Notes on a minibinder for azurin

The target was azurin, from Chromatiaceae; the sequence used may be one domain of the full protein. Azurins are small copper proteins that carry electrons in bacteria.

Target sequence: MPLHRPLSAALGCLATAQVAAATCDFSVEVNDSMSFPIAEMVAGAHCETITVALEHSGQLPKETMGHNWTLARAADLQAIAIEGMGAGIENDYIKPDDPRVIAHTRIIGSGESDRISFSPAGLSTDEDYRFFCSFPGHWAVMTGRFVLQ

The site combined helix and loop. Its helical residues were Thr64, Gln78, Ile82, Glu83, Met85 and Gly86. Its loop residues were Asp32, Ser33, Met34, Met65, Tyr93, Phe135, Pro136, Gly137, His138, Trp139 and Val141. The surface was therefore largely greasy, with aromatic rings and methionines, but it also offered exposed backbone for hydrogen bonds.

The binder was a helical minibinder of 92 residues.

Starting binder sequence: QKIEEMTIEELMKIAERVAEKNKKALAKIVRRETGSDEIVREFEEEYEETYELFKEAVKNIGDDKKGFARYMKGFKIEGEQAMVRALKKANQ

Helices 2 and 3 of the binder faced the target. On helix 2, Leu53 packed against the target's Gln78 and Ile82. On helix 3, Arg70 hydrogen-bonded to the backbone of Gly86, Tyr71 lay against Glu83 and Gly86, and Ile77 sat on Phe135 and Pro136. Further along, Gln81 reached several loop residues, while Val84 and Arg85 covered Met34. This design was the first incumbent.

Nothing here was measured in a laboratory: the structures were computed, and each effect was judged from how a prediction model scored the interface.

The first step was the mutation K88Q, on helix 3 of the binder. Lys88 sat at the edge of the interface, only grazing the target's Asp32 and Ser33. K88Q appeared to impair binding to the target, by a large predicted margin, and the incumbent was kept. The model could not place the variant with confidence, so no new contacts can be read for Gln88. The slight contacts of the old lysine do not explain so large a drop.

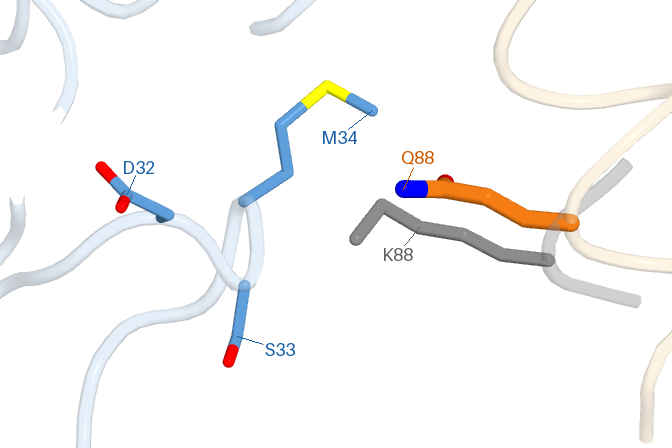
Close-up of K88Q near the target's Asp32, Ser33 and Met34, with the old side chain gray, the new one orange and the target's residues blue. These views use one predicted model apiece and draw its polar contacts as dashes; the discussion ignores those that don't recur across predictions.

The second step paired E78A with K88Q. In the incumbent, Glu78 packed on the target's Met85 and Pro136 and hydrogen-bonded to the backbone of Gly137 and to Trp139; Lys88 still only grazed Asp32 and Ser33. The double variant, scored against the target: a large predicted gain in affinity. Both mutations were carried forward in a new incumbent. Ala78 kept only the packing on Pro136, and Gln88 now hydrogen-bonded to the backbone of Asp32. Tyr71 gained a hydrogen bond to the backbone of Glu83, while Leu53 lost Gln78 and Gln81 lost Gly137. Removing a charged side chain from beside Met85 and Pro136 may have helped, but E78A was not tried alone, so the gain belongs to the pair.

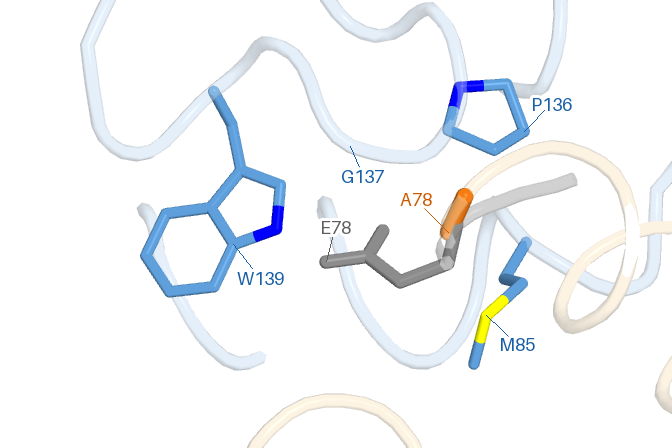
Close-up of E78A with the target's Met85, Pro136, Gly137 and Trp139.

The third step was A78L, at the same helix 3 position, where Ala78 packed on the target's Pro136. A78L in the binder: likely a far poorer binder than the incumbent, which stayed in place. The variant gave no pose that could be trusted, so Leu78 has no contacts to report. Leucine is greasy like alanine but larger, which suggests that size was the difficulty here.

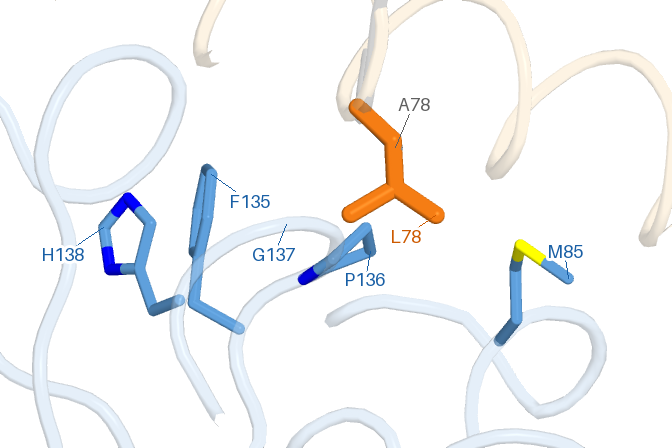
Close-up of A78L, the variant laid onto the earlier design's pose, with the target's Met85, Phe135, Pro136, Gly137 and His138.

The fourth step was G74M, one helical turn earlier on helix 3. Gly74 has no side chain and came only marginally near the target's Met85 and Pro136. Summary for G74M and predicted binding to the target: direction, sharply downward. The incumbent was retained. The binder was modelled in a different pose, in which Met74 held no lasting contact with the target. A long side chain in place of none probably could not be accommodated in the original arrangement.

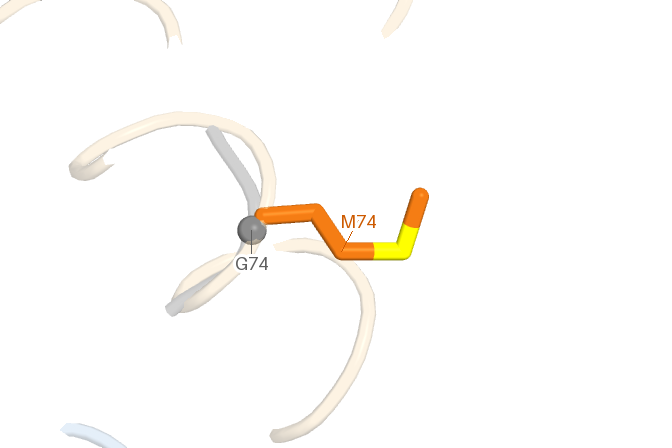
Close-up of G74M, the old binder laid onto the new pose, with no target residue close enough to be drawn.

The fifth step was R70L, near the start of the helix 3 contact surface. Arg70 packed on the target's Gly86 and hydrogen-bonded to its backbone. Probably, R70L leaves the binder holding the target much less tightly, according to the prediction, so the incumbent was unchanged. The position of Leu70 could not be modelled reliably. A leucine side chain cannot form hydrogen bonds, and losing the one to Gly86 is a likely part of the cause.

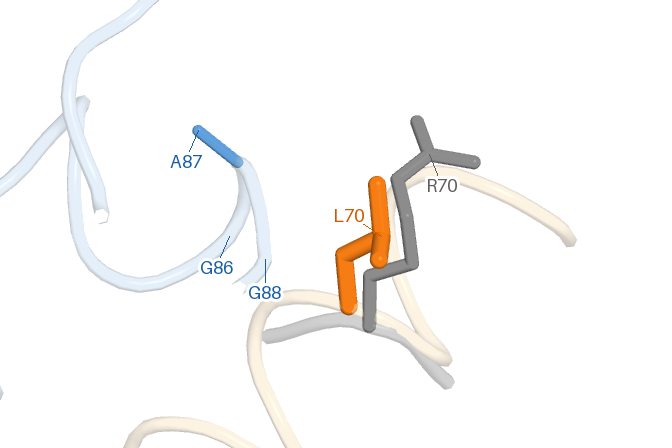
Close-up of R70L, the variant laid onto the earlier design's pose, with the target's Gly86, Ala87 and Gly88.

The sixth step returned to position 78 with A78R, again replacing the alanine that packed on the target's Pro136. The predicted interface score for A78R against the target: likely far worse than that of the incumbent, which was kept. The binder shifted to another pose, and Arg78 made no stable contact with the target. Arginine is both long and charged, and either property could be unwelcome where a small, greasy residue had been.

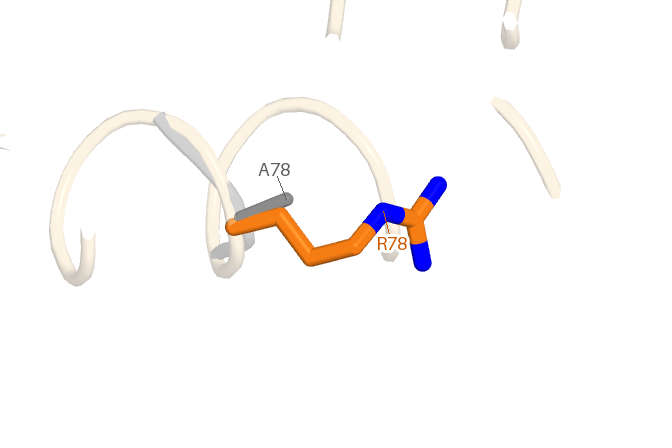
Close-up of A78R, the old binder laid onto the new pose, with no target residue close enough to be drawn.

The seventh step was F54Y, on helix 2, where Phe54 touched the target's Met85 only lightly. F54Y appeared to impair binding to the target, a plain predicted loss, and it was not carried forward. Yet the contacts grew: Tyr54 packed on Met85, Phe75 did the same, and Leu53 regained Gln78. The added contacts do not explain the loss.

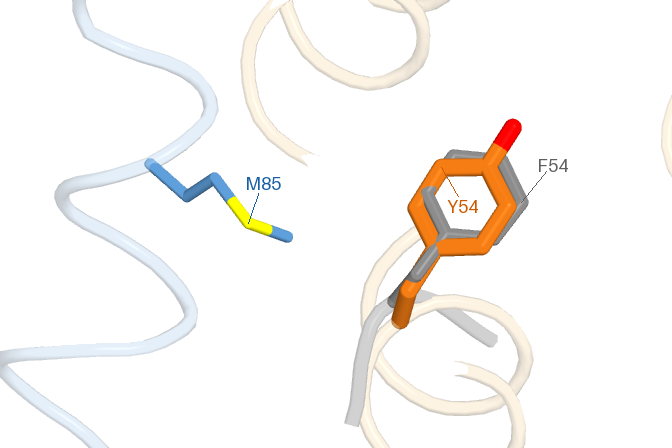
Close-up of F54Y, the old binder laid onto the new pose, with the target's Met85.

The eighth step was L53Y, next door on helix 2. Leu53 packed on the target's Ile82 and Trp139. Variant L53Y, scored against the target: a plain predicted gain in affinity. It was carried forward, making a new incumbent with Tyr53, Ala78 and Gln88. Tyr53 kept both partners, and the binder's Ala57 now also packed on Ile82. A larger, aromatic side chain probably suits this greasy patch beside Trp139.

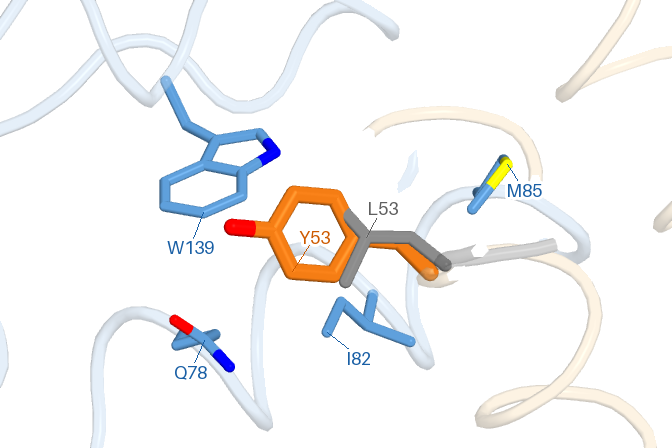
Close-up of L53Y with the target's Gln78, Ile82, Met85 and Trp139.

The ninth step was Q81S, on helix 3. Gln81 packed on the target's Met34, Phe135 and His138, and hydrogen-bonded to His138 and to the backbone of Thr64. Q81S in the binder: likely on par with the incumbent, which was kept. Ser81 exchanged those contacts for a hydrogen bond to the backbone of Pro136 and packing on Gly137. Serine is shorter but still polar and uncharged, and the new hydrogen bond may have offset what was lost.

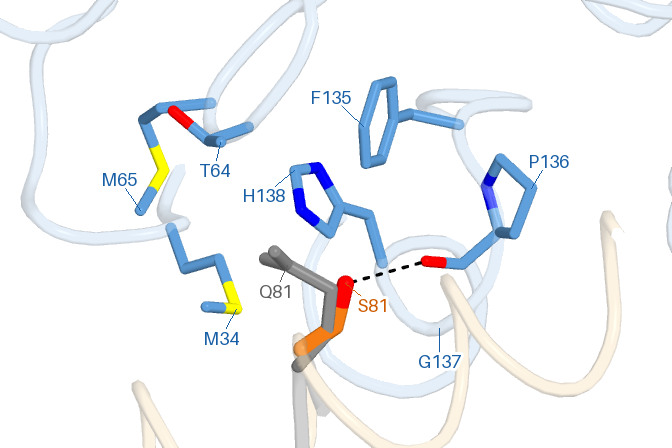
Close-up of Q81S with the target's Met34, Thr64, Met65, Phe135, Pro136, Gly137 and His138.

The tenth step was Y71N, on helix 3. Tyr71 packed on the target's Glu83, Met85 and Gly86 and hydrogen-bonded to the backbone of Glu83. Summary for Y71N and predicted binding to the target: direction, none. The incumbent stayed. Asn71 gave up the packing but hydrogen-bonded to the backbone of Gly86. That polar contact may have made up for the missing ring.

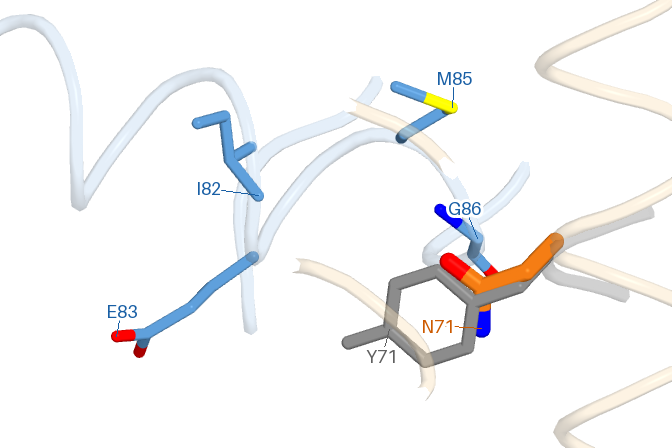
Close-up of Y71N with the target's Ile82, Glu83, Met85 and Gly86.

The eleventh step joined F54K on helix 2 with F75M on helix 3. Both phenylalanines lay at the margin of the target's Met85, touching it weakly. Probably, the pair leaves the binder holding the target much less tightly, by the model's estimate, and neither mutation was kept. No dependable pose emerged for Lys54 or Met75. A charged lysine near Met85 is a plausible problem, but the two mutations cannot be separated.

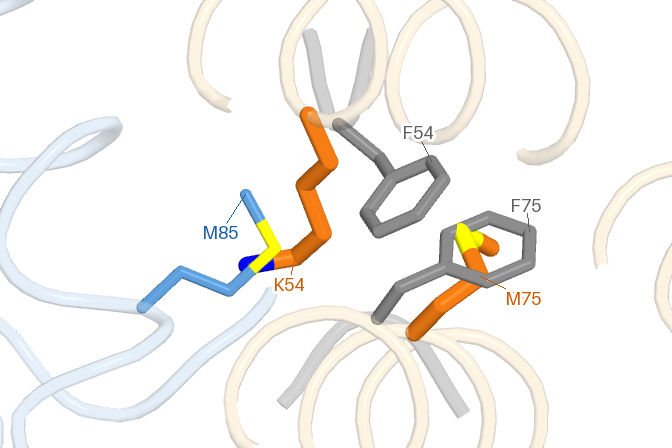
Close-up of F54K and F75M, the variant laid onto the earlier design's pose, with the target's Met85.

The twelfth step joined T50E on helix 2 with Y71F on helix 3. Thr50 had no stable target contact; Tyr71 had its packing on Glu83, Met85 and Gly86 and its hydrogen bond to the backbone of Glu83. The predicted interface score for the pair against the target: likely far worse than that of the incumbent, which was retained. The pose changed, and neither Glu50 nor Phe71 held the target steadily. Phenylalanine lacks tyrosine's hydroxyl and so cannot replace the hydrogen bond, which may have contributed, though T50E shares the result.

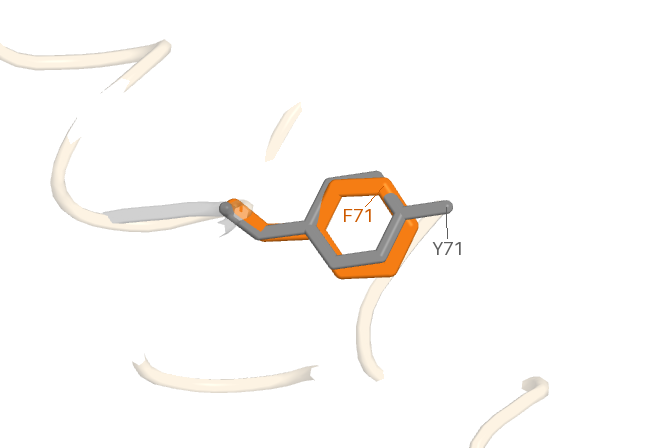
Close-up of Y71F, the old binder laid onto the new pose, with no target residue close enough to be drawn.

The thirteenth step was Q81D, replacing the glutamine that contacted the target's Met34, Phe135 and His138 and the backbone of Thr64. Q81D appeared to impair binding to the target, with a large predicted loss, and the incumbent remained. Asp81 could not be placed with confidence. Since the short, neutral serine had been tolerated here, aspartate's negative charge is the likelier fault.

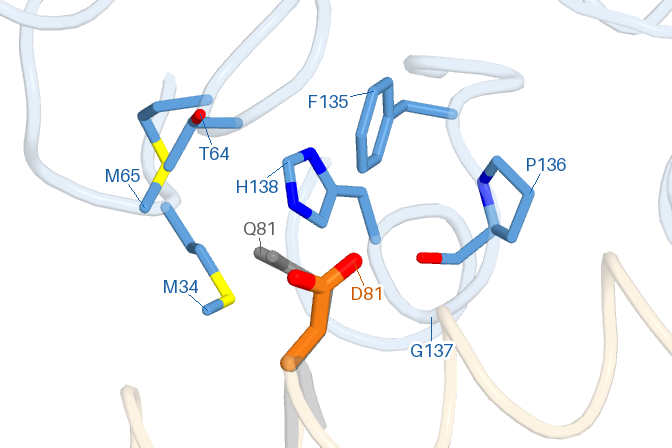
Close-up of Q81D, the variant laid onto the earlier design's pose, with the target's Met34, Thr64, Met65, Phe135, Pro136, Gly137 and His138.

The fourteenth step joined Y53N on helix 2 with Q88K on helix 3. Tyr53 packed on the target's Ile82 and Trp139, and Gln88 hydrogen-bonded to the backbone of Asp32. The double variant, scored against the target: a large predicted loss in affinity. Neither mutation was carried forward. Asn53 kept Ile82 but lost Trp139, and Ala57 lost Ile82; Lys88 preserved the hydrogen bond to Asp32. The smaller, more polar Asn53 probably served the greasy patch poorly, although the share due to Q88K is unknown.

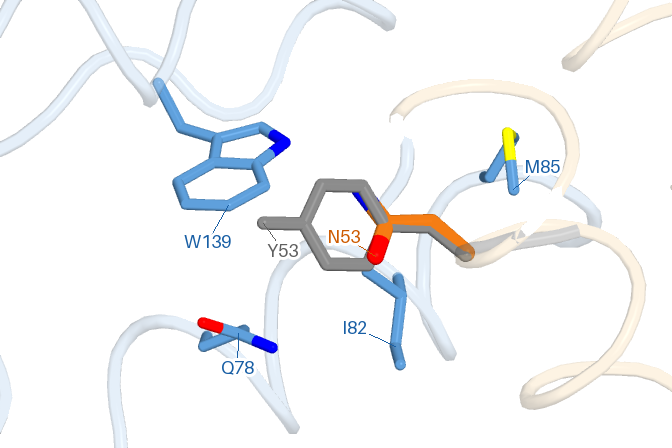
Close-up of Y53N with the target's Gln78, Ile82, Met85 and Trp139.

The fifteenth step joined D37E on helix 2 with E80R on helix 3. Neither Asp37 nor Glu80 had a stable contact with the target. The pair in the binder: likely on par with the incumbent, which was kept. Glu37 and Arg80 made no steady contact either, in keeping with positions that lie outside the working interface.

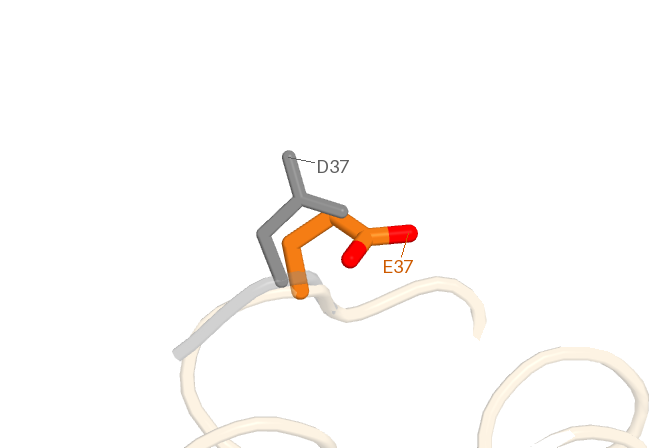
Close-up of D37E, with no target residue close enough to be drawn.

The sixteenth step was Y71A, removing most of the side chain that packed on the target's Glu83, Met85 and Gly86 and hydrogen-bonded to the backbone of Glu83. Summary for Y71A and predicted binding to the target: direction, downward, by a plain margin. The incumbent stayed. Ala71 only skimmed Met85 and Gly86. Alanine's side chain can neither hydrogen-bond nor cover much surface, which probably accounts for the loss.

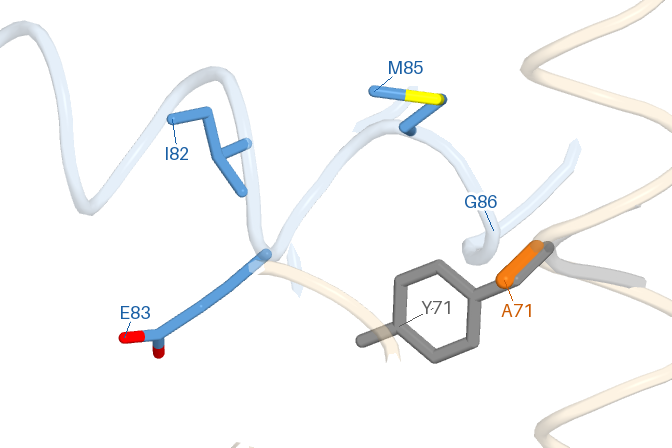
Close-up of Y71A with the target's Ile82, Glu83, Met85 and Gly86.

The best design overall was thus the one reached at the eighth step, carrying L53Y, E78A and K88Q. It was predicted to bind far better than the starting design, with a confidently modelled interface.

Final binder sequence: QKIEEMTIEELMKIAERVAEKNKKALAKIVRRETGSDEIVREFEEEYEETYEYFKEAVKNIGDDKKGFARYMKGFKIAGEQAMVRALQKANQ

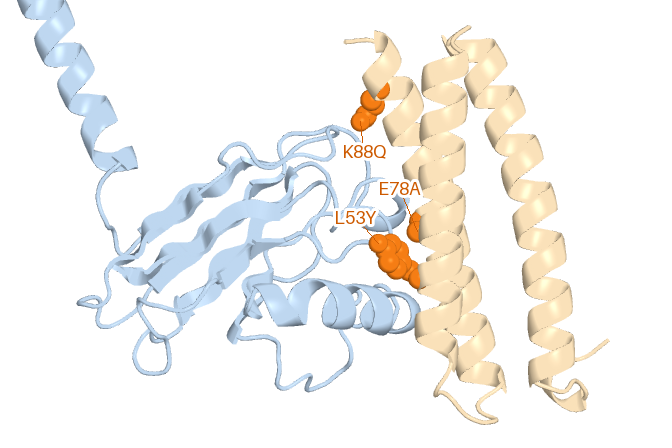
The whole final complex, with the target pale blue, the binder pale orange and the side chains that differ from the start as orange spheres.

Taken together, the predictions favor a binder that meets this azurin site with a greasy surface and a few well-placed polar groups. Position 53 favors a large aromatic side chain against the target's Ile82 and Trp139; asparagine fared badly there, though alongside Q88K. Position 70 favors arginine, for the backbone of Gly86. Position 71 favors a side chain that can hydrogen-bond to the backbone of Glu83 or Gly86: tyrosine and asparagine scored alike, alanine worse. Position 78, against Pro136, favors small alanine over leucine or arginine. Position 81 favors a neutral polar residue, glutamine or serine, and not aspartate.

Around these, glycine is favored at 74 and phenylalanine at 54. Ile77 on Phe135 and Pro136, and Val84 and Arg85 on Met34, complete the modelled interface but were never varied. Position 88 remains unsettled: glutamine was harmful alone in the starting design, yet part of the best one. The main things to avoid are bulk at 74 and 78, negative charge at 81, and the loss of hydrogen-bonding ability at 70 and 71.